Substitutions in a minibinder against coatomer subunit delta

The target is coatomer subunit delta from Oomycota, possibly a single domain of it.

Target sequence: MSESKLVDDEETHLGALPVVDVTAVDISPNPAALTDELNLEVDFHLSKPVANGVWDIEYLVDSLGQVEATDYARGDNHFQFTAPQIDVTGIEPSQFTNCGLLIASLKGEEEGEIMDLKMVIQVSEQRGELQRIIYSPLE

Starting binder sequence: PSILERMIDGLINLAKRLLKEEGDDFYKDIIKEAREARRLASEENSEEIIEIGRKMAKQIVRQLLKKLNQ

Here is the predicted structure of the unmutated complex.
């Protein structure tokens, strides 16, 4: 009885965390007006399944939203995320002209935090409007 | 400054913040490379030289993204 319990605990140890390999990233529209709809699609490979996996999407200190919890299988997986607009209310305009990070973070019910996909977002002013260009590690 | 020049300035500023937060000398190298790309991207230069600066800036962003996603 005690040995099987210890074995179960050891199997959930940190050495059992899934390895995530992002194989494709698509961002549209890009370039775009800063506040335009943002579509993000990501193909990724998992070394192990992730039950009730959640991708959180964040820009600056603001969460843009989450992909609905999904049971991701071992092997090739895909997620799609849409922010209908990026709301910058209450943020100083000077902060928008800095290059910043767009971060997609995978979390699992059993695993906690698994990995972050970091992208660079550059914002510039053109003709009185703010434009964004987003770069991913695969482009 | 041009749109390209502003984009490179933003990249320099991001690299400076990452250097301060993480202390990794990699970001010093990024800053040096980005300053050279900024010089090439100057509106005073020929279109041929500006394009070299643009390509250099794209490569610098790629290098930065590789570092950030290790």
């Amino acid at each position: 009885m005690s040995e099987s319990k210890l074995v179960d605990d050891e199997e959930t140890h940190l050495g059992a965390l899934p390895v995530v390999d992002v194989t494709a990233v698509d961002i549209s529209p890009n370039p775009a007006a800063l506040t335009d709809e943002l579509n993000l699609e990501v193909d990724f490979h998992l070394s192990k399944p992730v039950a009730n996996g959640v991708w959180d999407i964040e820009y600056l200190v603001d969460s843009l939203g989450q992909v609905e919890a999904t049971d991701y299988a071992r092997g090739d997986n895909h997620f799609q995320f849409t922010a209908p607009q990026i709301d910058v209310t209450g943020i100083e305009p000077s902060q928008f002209t800095n290059c910043g990070l767009l971060i997609a973070s995978l979390k699992g019910e059993e695993e906690g935090e698994i990995m972050d996909l970091k992208m660079v977002i550059q914002v510039s002013e053109q003709r009185g409007e703010l434009q964004r260009i987003i770069y991913s590690p695969l482009e | 400054p041009s749109i390209l020049e502003r984009m490179i300035d933003g990249l320099i500023n991001l690299a400076k913040r990452l250097l301060k937060e993480e202390g990794d000398d990699f970001y010093k190298d990024i800053i040096k490379e980005a300053r050279e790309a900024r010089r090439l991207a100057s509106e005073e230069n020929s279109e041929e030289i500006i394009e070299i600066g643009r390509k250099m800036a794209k490569q610098i962003v790629r290098q930065l993204l590789k570092k950030l996603n290790q």

All structures and binding effects described here are computed predictions, and none has been measured experimentally.

The first round makes Ile3Val, Arg17Met and Leu65Trp in the binder, and computed binding is essentially unchanged. Met17 loses the arginine's hydrogen bond to the target's Cys99 backbone. Leu65 lies against target Met119, Val120 and Tyr135 through Pro137, whereas the larger tryptophan meets Pro137 and Leu138. The binder shifts, its third helix giving up target Lys118 but finding new contacts with Tyr135 and Val120, which may offset the losses. The starting design remains the baseline.

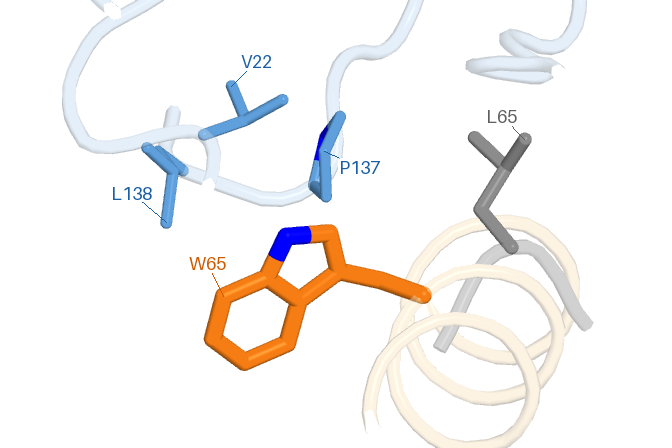
Leu65Trp near target Val22, Pro137 and Leu138, with the old binder laid onto the new pose, the old side chain gray, the new one orange and target residues blue. The close-ups each come from a single predicted structure, whose polar contacts are dashed; only those that persist from model to model count as bonds in the text.

Round two pairs Arg6Gln with Glu43Gln and is predicted to bind worse. In the first helix, Arg6 hydrogen bonds to the target's Glu125 backbone, while Gln6 here only grazes that region. The binder moves, and despite new contacts along its third helix, Leu65 leaves target Met119, Val120 and Tyr135. Position 43 is in a loop without steady target contact, but neither substitution can be blamed separately. Both are dropped.

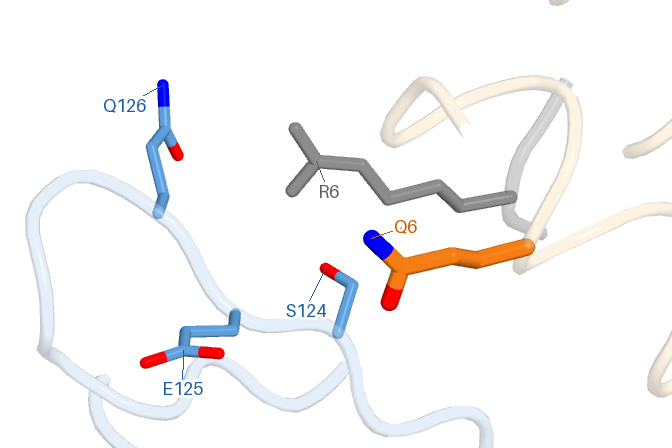
Arg6Gln beside target Ser124, Glu125 and Gln126.

With Leu11Ser and Val61Trp in round three, computed binding goes down. Serine gives up a faint contact with target Cys99. The tryptophan keeps target Tyr135 and adds Cys99 and Val120, while binder Met7 trades Gln122 for Tyr135. Wider contact need not mean a better fit, and a polar serine might also weaken the binder's own packing. The baseline stands.

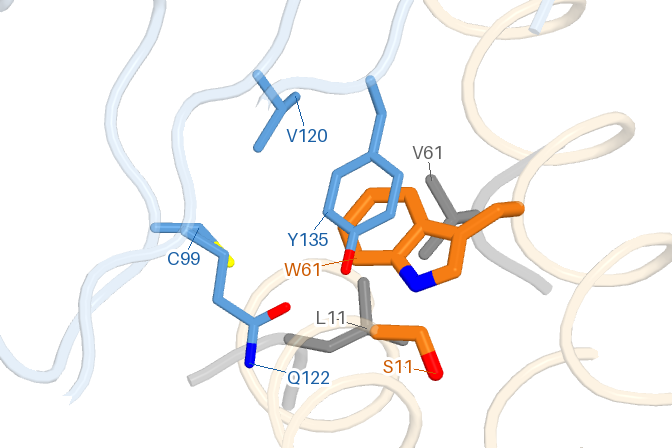
Val61Trp and Leu11Ser with target Cys99, Val120, Gln122 and Tyr135.

Round four introduces Ile3Glu, Met7Ile and Met56Phe, which together are expected to help. The contacts do not explain why. Position 3 loosens against target Gln126, position 7 loosens against Gln122, and position 56, in the third helix, has no steady target contact either way. Phenylalanine might improve packing within the binder, but that is conjecture. All three enter the new baseline.

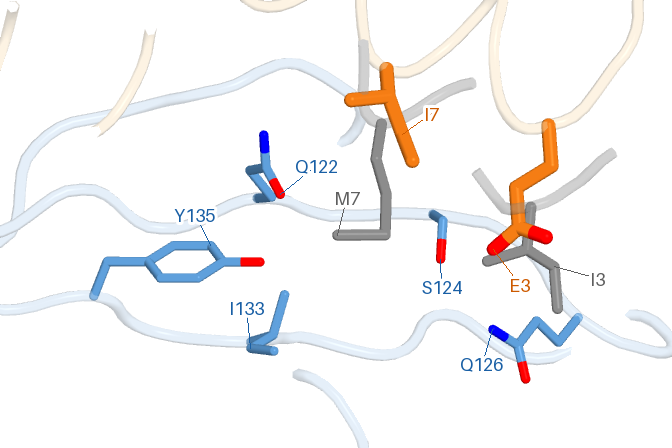
Met7Ile and Ile3Glu with target Gln122, Ser124, Gln126, Ile133 and Tyr135.

Leu14Ala, Leu18Lys and Lys58Pro, in round five, give a far poorer predicted binder. It cannot be placed reliably, so only the old contacts offer clues. Leu14 covers the target's Cys99, Leu101 and Val120, and Leu18 brushes Leu101. Alanine would leave much of this hydrophobic patch uncovered, lysine would put a charge beside it, and proline could disrupt the third helix. None is kept.

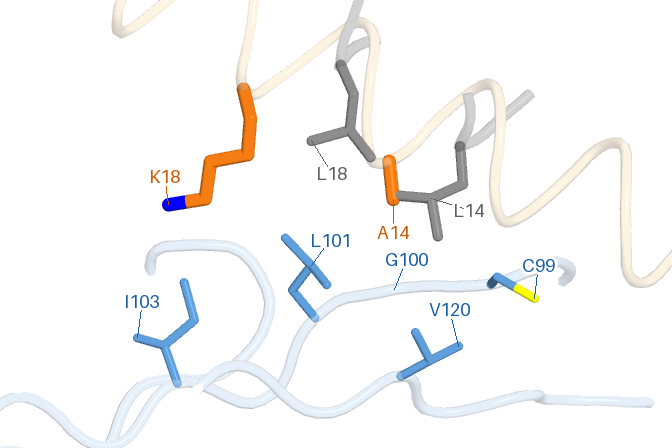
Leu14Ala and Leu18Lys with target Cys99, Gly100, Leu101, Ile103 and Val120.

Round six tests Ile7Lys alone, and it is predicted to be harmful. Where isoleucine only skims the target's Cys99 and Gln122, lysine rests against Gln122 and hydrogen bonds to it through its own backbone. Meanwhile, binder Leu11 loses its packing against Cys99. The trade appears unfavorable in this sequence, though the contacts alone do not say why. The baseline keeps Ile7.

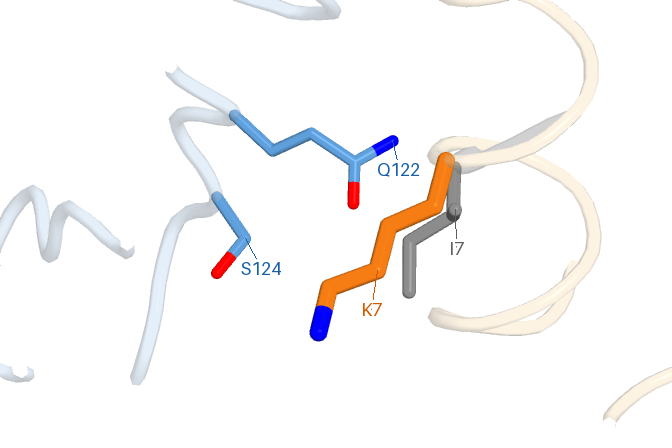
Ile7Lys beside target Gln122 and Ser124.

Round seven combines Leu11Val, Leu68Trp and Asn69Tyr, and computed binding falls sharply. At the end of the third helix, Trp68 adds target Leu101 and Val120 to its Lys118 contact, and Tyr69 retains a hydrogen bond to the Lys118 backbone. However, binder Leu65 loses Met119 and Val120, and Val11 hardly reaches target Cys99. The aromatic rings may be crowding Leu65 out of position. The variant is set aside.

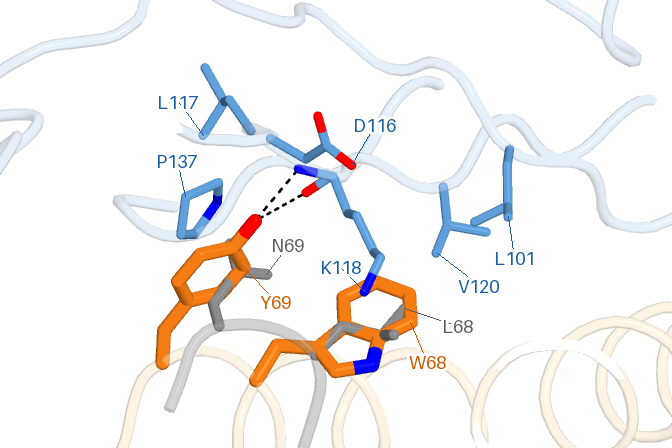
Asn69Tyr and Leu68Trp near target Leu101, Leu117, Lys118, Val120 and Pro137, with the old binder laid onto the new pose.

In round eight, Arg6Gln on its own is predicted to be helpful. Arg6 in this baseline makes only glancing contact with target Glu125. Glutamine hydrogen bonds to that residue's backbone and lies against Ser124, and binder Glu3 settles onto target Gln126. The shorter, neutral amide seems to suit this strand here. Round two had different neighbors and included Glu43Gln, either of which could account for the contrast. Gln6 joins the baseline.

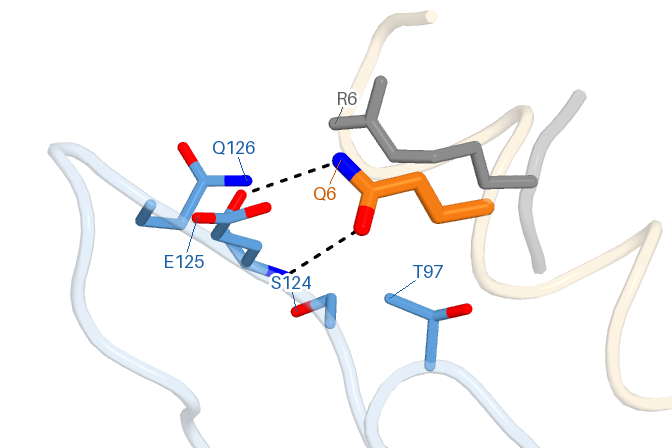
Arg6Gln with target Thr97, Ser124, Glu125 and Gln126.

Round nine brings Glu3Gln, Leu64Met and Leu68Tyr, a set expected to hurt considerably. In the baseline, Glu3 meets target Gln126, Leu64 lightly touches Val120, and Leu68 lies along Lys118. The variant has no dependable placement. Reshaping two nearby leucines might spoil the fit of the third helix, but there are no new contacts to confirm it. The baseline is unchanged.

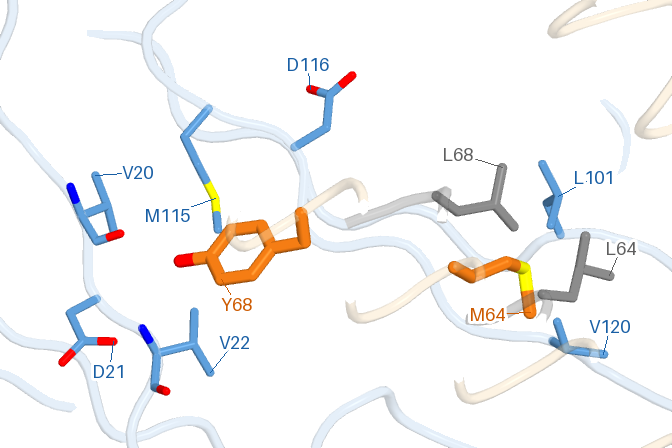
Leu68Tyr and Leu64Met laid onto the earlier pose, near target residues including Leu101, Met115, Asp116 and Val120.

Glu3Val and Ile7Lys follow in round ten, and computed binding goes up. Valine keeps the contact with target Gln126, Lys7 adds its backbone hydrogen bond to Gln122, and binder Asn13 gains contact with target Asn98. Leu11 again loosens from target Cys99, so that loss alone cannot explain round six. Lysine's value may depend on having Val3 or Gln6 nearby, or valine may supply the gain. Both substitutions are carried forward.

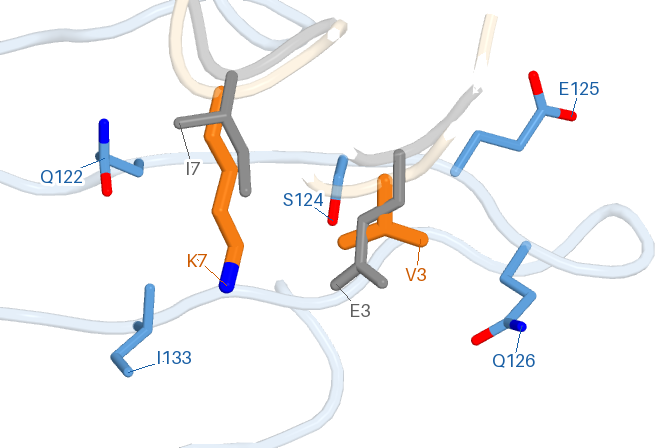
Glu3Val and Ile7Lys with target Gln122, Ser124, Glu125, Gln126 and Ile133.

Round eleven, with Val3His, Gly10Met and Asn69Leu, is predicted to bind far worse. No convincing bound arrangement emerges. Leucine's side chain cannot replace Asn69's hydrogen bond to the target's Lys118 backbone, methionine may be too large where Gly10 passes target Asn98 and Cys99, and histidine changes the surface offered to Gln126. Any of these could contribute, and all are discarded.

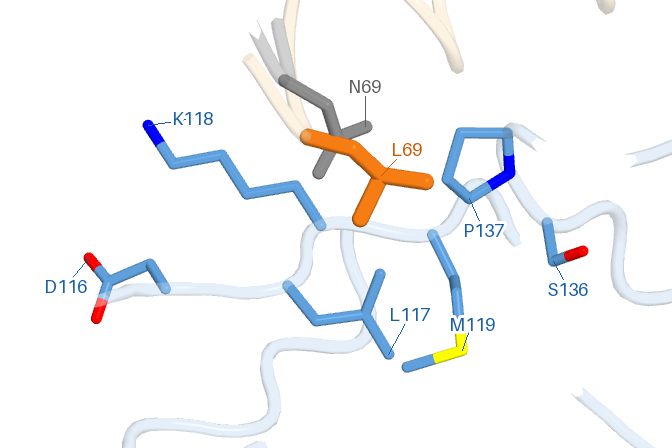
Asn69Leu laid onto the earlier pose, with target Asp116 through Met119, Ser136 and Pro137.

Round twelve makes Val61Thr, Leu65Phe and Leu68Ile, and the result is a much poorer predicted binder. The original residues form a hydrophobic ridge on the third helix, covering target Lys118 through Val120 and Tyr135 through Pro137. Adding a hydroxyl, a rigid ring and a branch near the backbone plausibly spoils that ridge, though the variant's position is too uncertain to tell. The baseline holds.

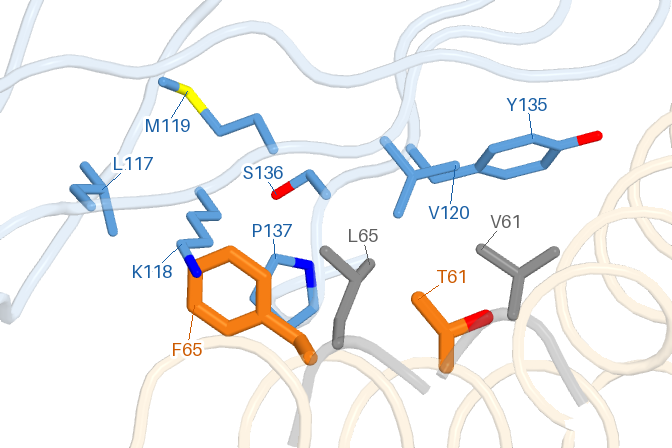
Leu65Phe and Val61Thr with target Leu117 through Val120 and Tyr135 through Pro137.

In round thirteen, Leu11Ile, Leu14Ala and Leu65Tyr are predicted to be very harmful. Leu11 is only marginally in contact with the target, but Leu14 sits on its Cys99 and Leu101, and Leu65 spans the surface from Met119 to Pro137. Shrinking one anchor while enlarging the other is a likely cause, with no trustworthy complex to check it against. These substitutions are not retained.

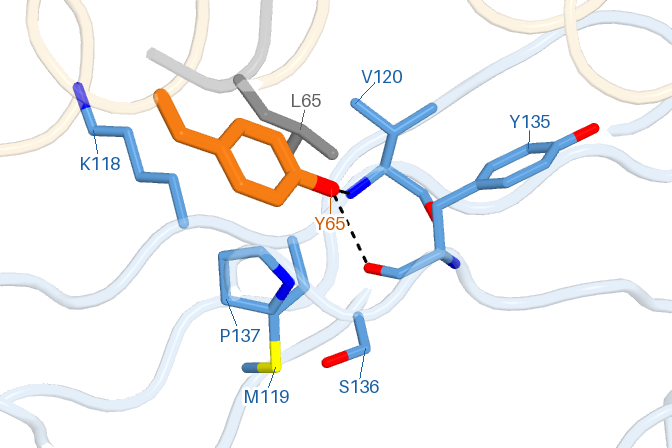
Leu65Tyr with target Lys118 through Val120 and Tyr135 through Pro137.

Lys58Tyr and Leu68Glu make up round fourteen, and computed binding drops steeply. Again the binder cannot be located with confidence. Lys58 only brushes target Tyr135, whereas Leu68 rests against Lys118. Glutamate might seem a natural partner for that lysine, but the leucine may be using its hydrocarbon stem, which a carboxylate would cover poorly. Neither change is adopted.

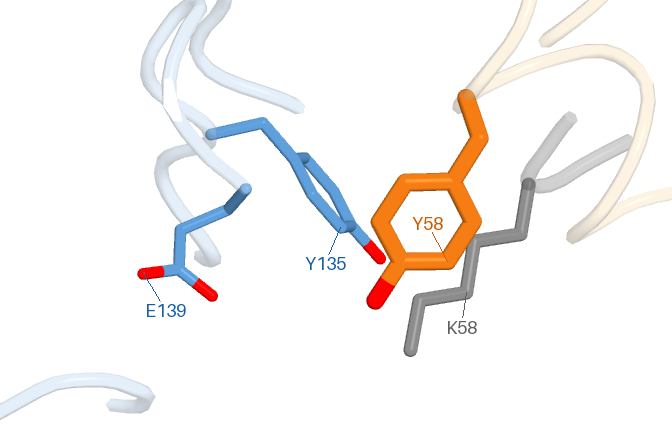
Lys58Tyr laid onto the earlier pose, beside target Tyr135 and Glu139.

Round fifteen tries Lys7Arg, Lys58His and Leu68Trp, and the design is predicted to bind much worse. Arg7 lies against target Gln122 and Ile133 but loses the backbone hydrogen bond. His58 engages target Tyr135, Trp68 spreads over Leu101, Lys118 and Val120, and binder Leu11 regains Cys99. The lost bond or the tryptophan's bulk may matter, but these mostly added contacts do not explain so large a decline. The baseline stays.

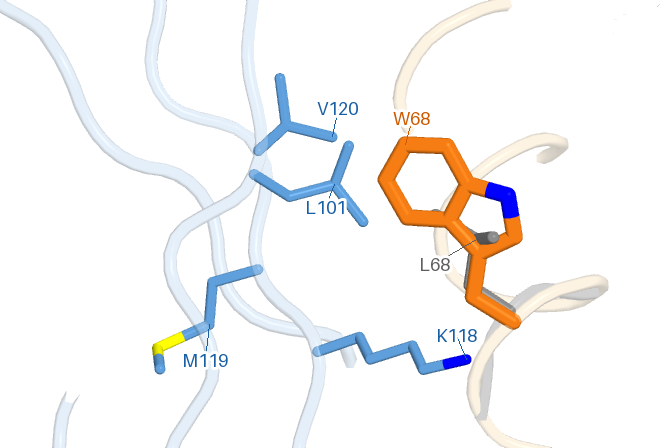
Leu68Trp with target Leu101, Lys118, Met119 and Val120.

Round sixteen couples Gln6Lys with Leu68Thr, which is expected to hurt greatly. The variant has no reliable pose. Lysine may fail to reproduce glutamine's fit against target Ser124 and the Glu125 backbone, while threonine offers target Lys118 less nonpolar surface and is less suited to a helix. Both are dropped.

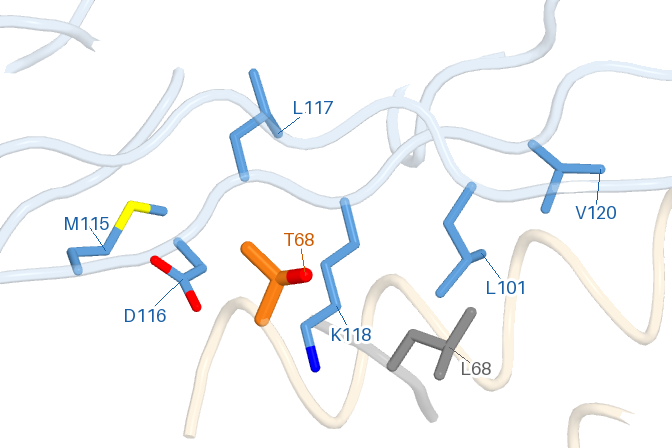
Leu68Thr laid onto the earlier pose, with target Leu101, Met115 through Lys118 and Val120.

The best design overall comes from round ten. It carries Ile3Val, Arg6Gln, Met7Lys and Met56Phe relative to the start, is predicted to bind far better, and has a confidently modelled interface.

Final binder sequence: PSVLEQKIDGLINLAKRLLKEEGDDFYKDIIKEAREARRLASEENSEEIIEIGRKFAKQIVRQLLKKLNQ

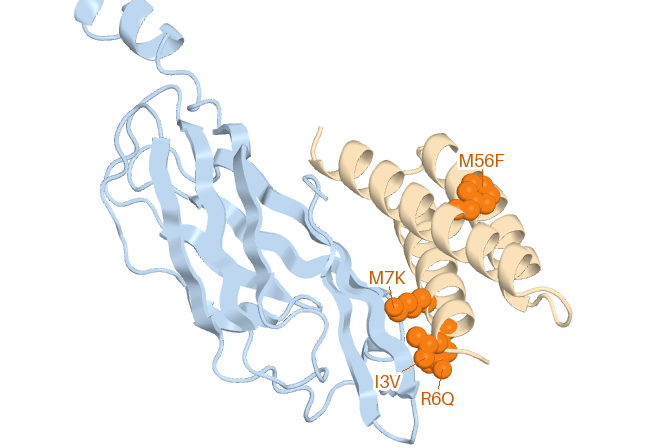
The final complex, with the target pale blue, the binder pale orange and side chains that differ from the start as orange spheres.

Against this target, the predictions favor a first helix that combines polar contacts with a hydrophobic anchor. Val3 meets target Gln126, the Gln6 amide bonds to the Glu125 backbone, and Lys7 engages Gln122. These are best treated as a set, since Gln6 and Lys7 each also appear in a poorer predicted binder. Further along, Asn13 and Arg17 hydrogen bond to target Asn98 and the Cys99 backbone, respectively, and Leu14 covers Cys99 and Leu101.

On the third helix, the predictions favor aliphatic side chains of moderate size: Val61 against target Val120 and Tyr135, Leu65 between the Met119 and Pro137 segments, and Leu68 along Lys118. Binder Arg62 adds contact with Glu139, and Asn69 supplies a hydrogen bond to the target's Lys118 backbone. Every variant replacing Leu14, Lys58, Leu68 or Asn69 is predicted to bind far worse, although each carries other substitutions too. With that caveat, the predictions argue against shrinking Leu14, putting proline in the third helix, or adding polar or aromatic side chains to its hydrophobic ridge, where larger rings at best leave computed binding unchanged.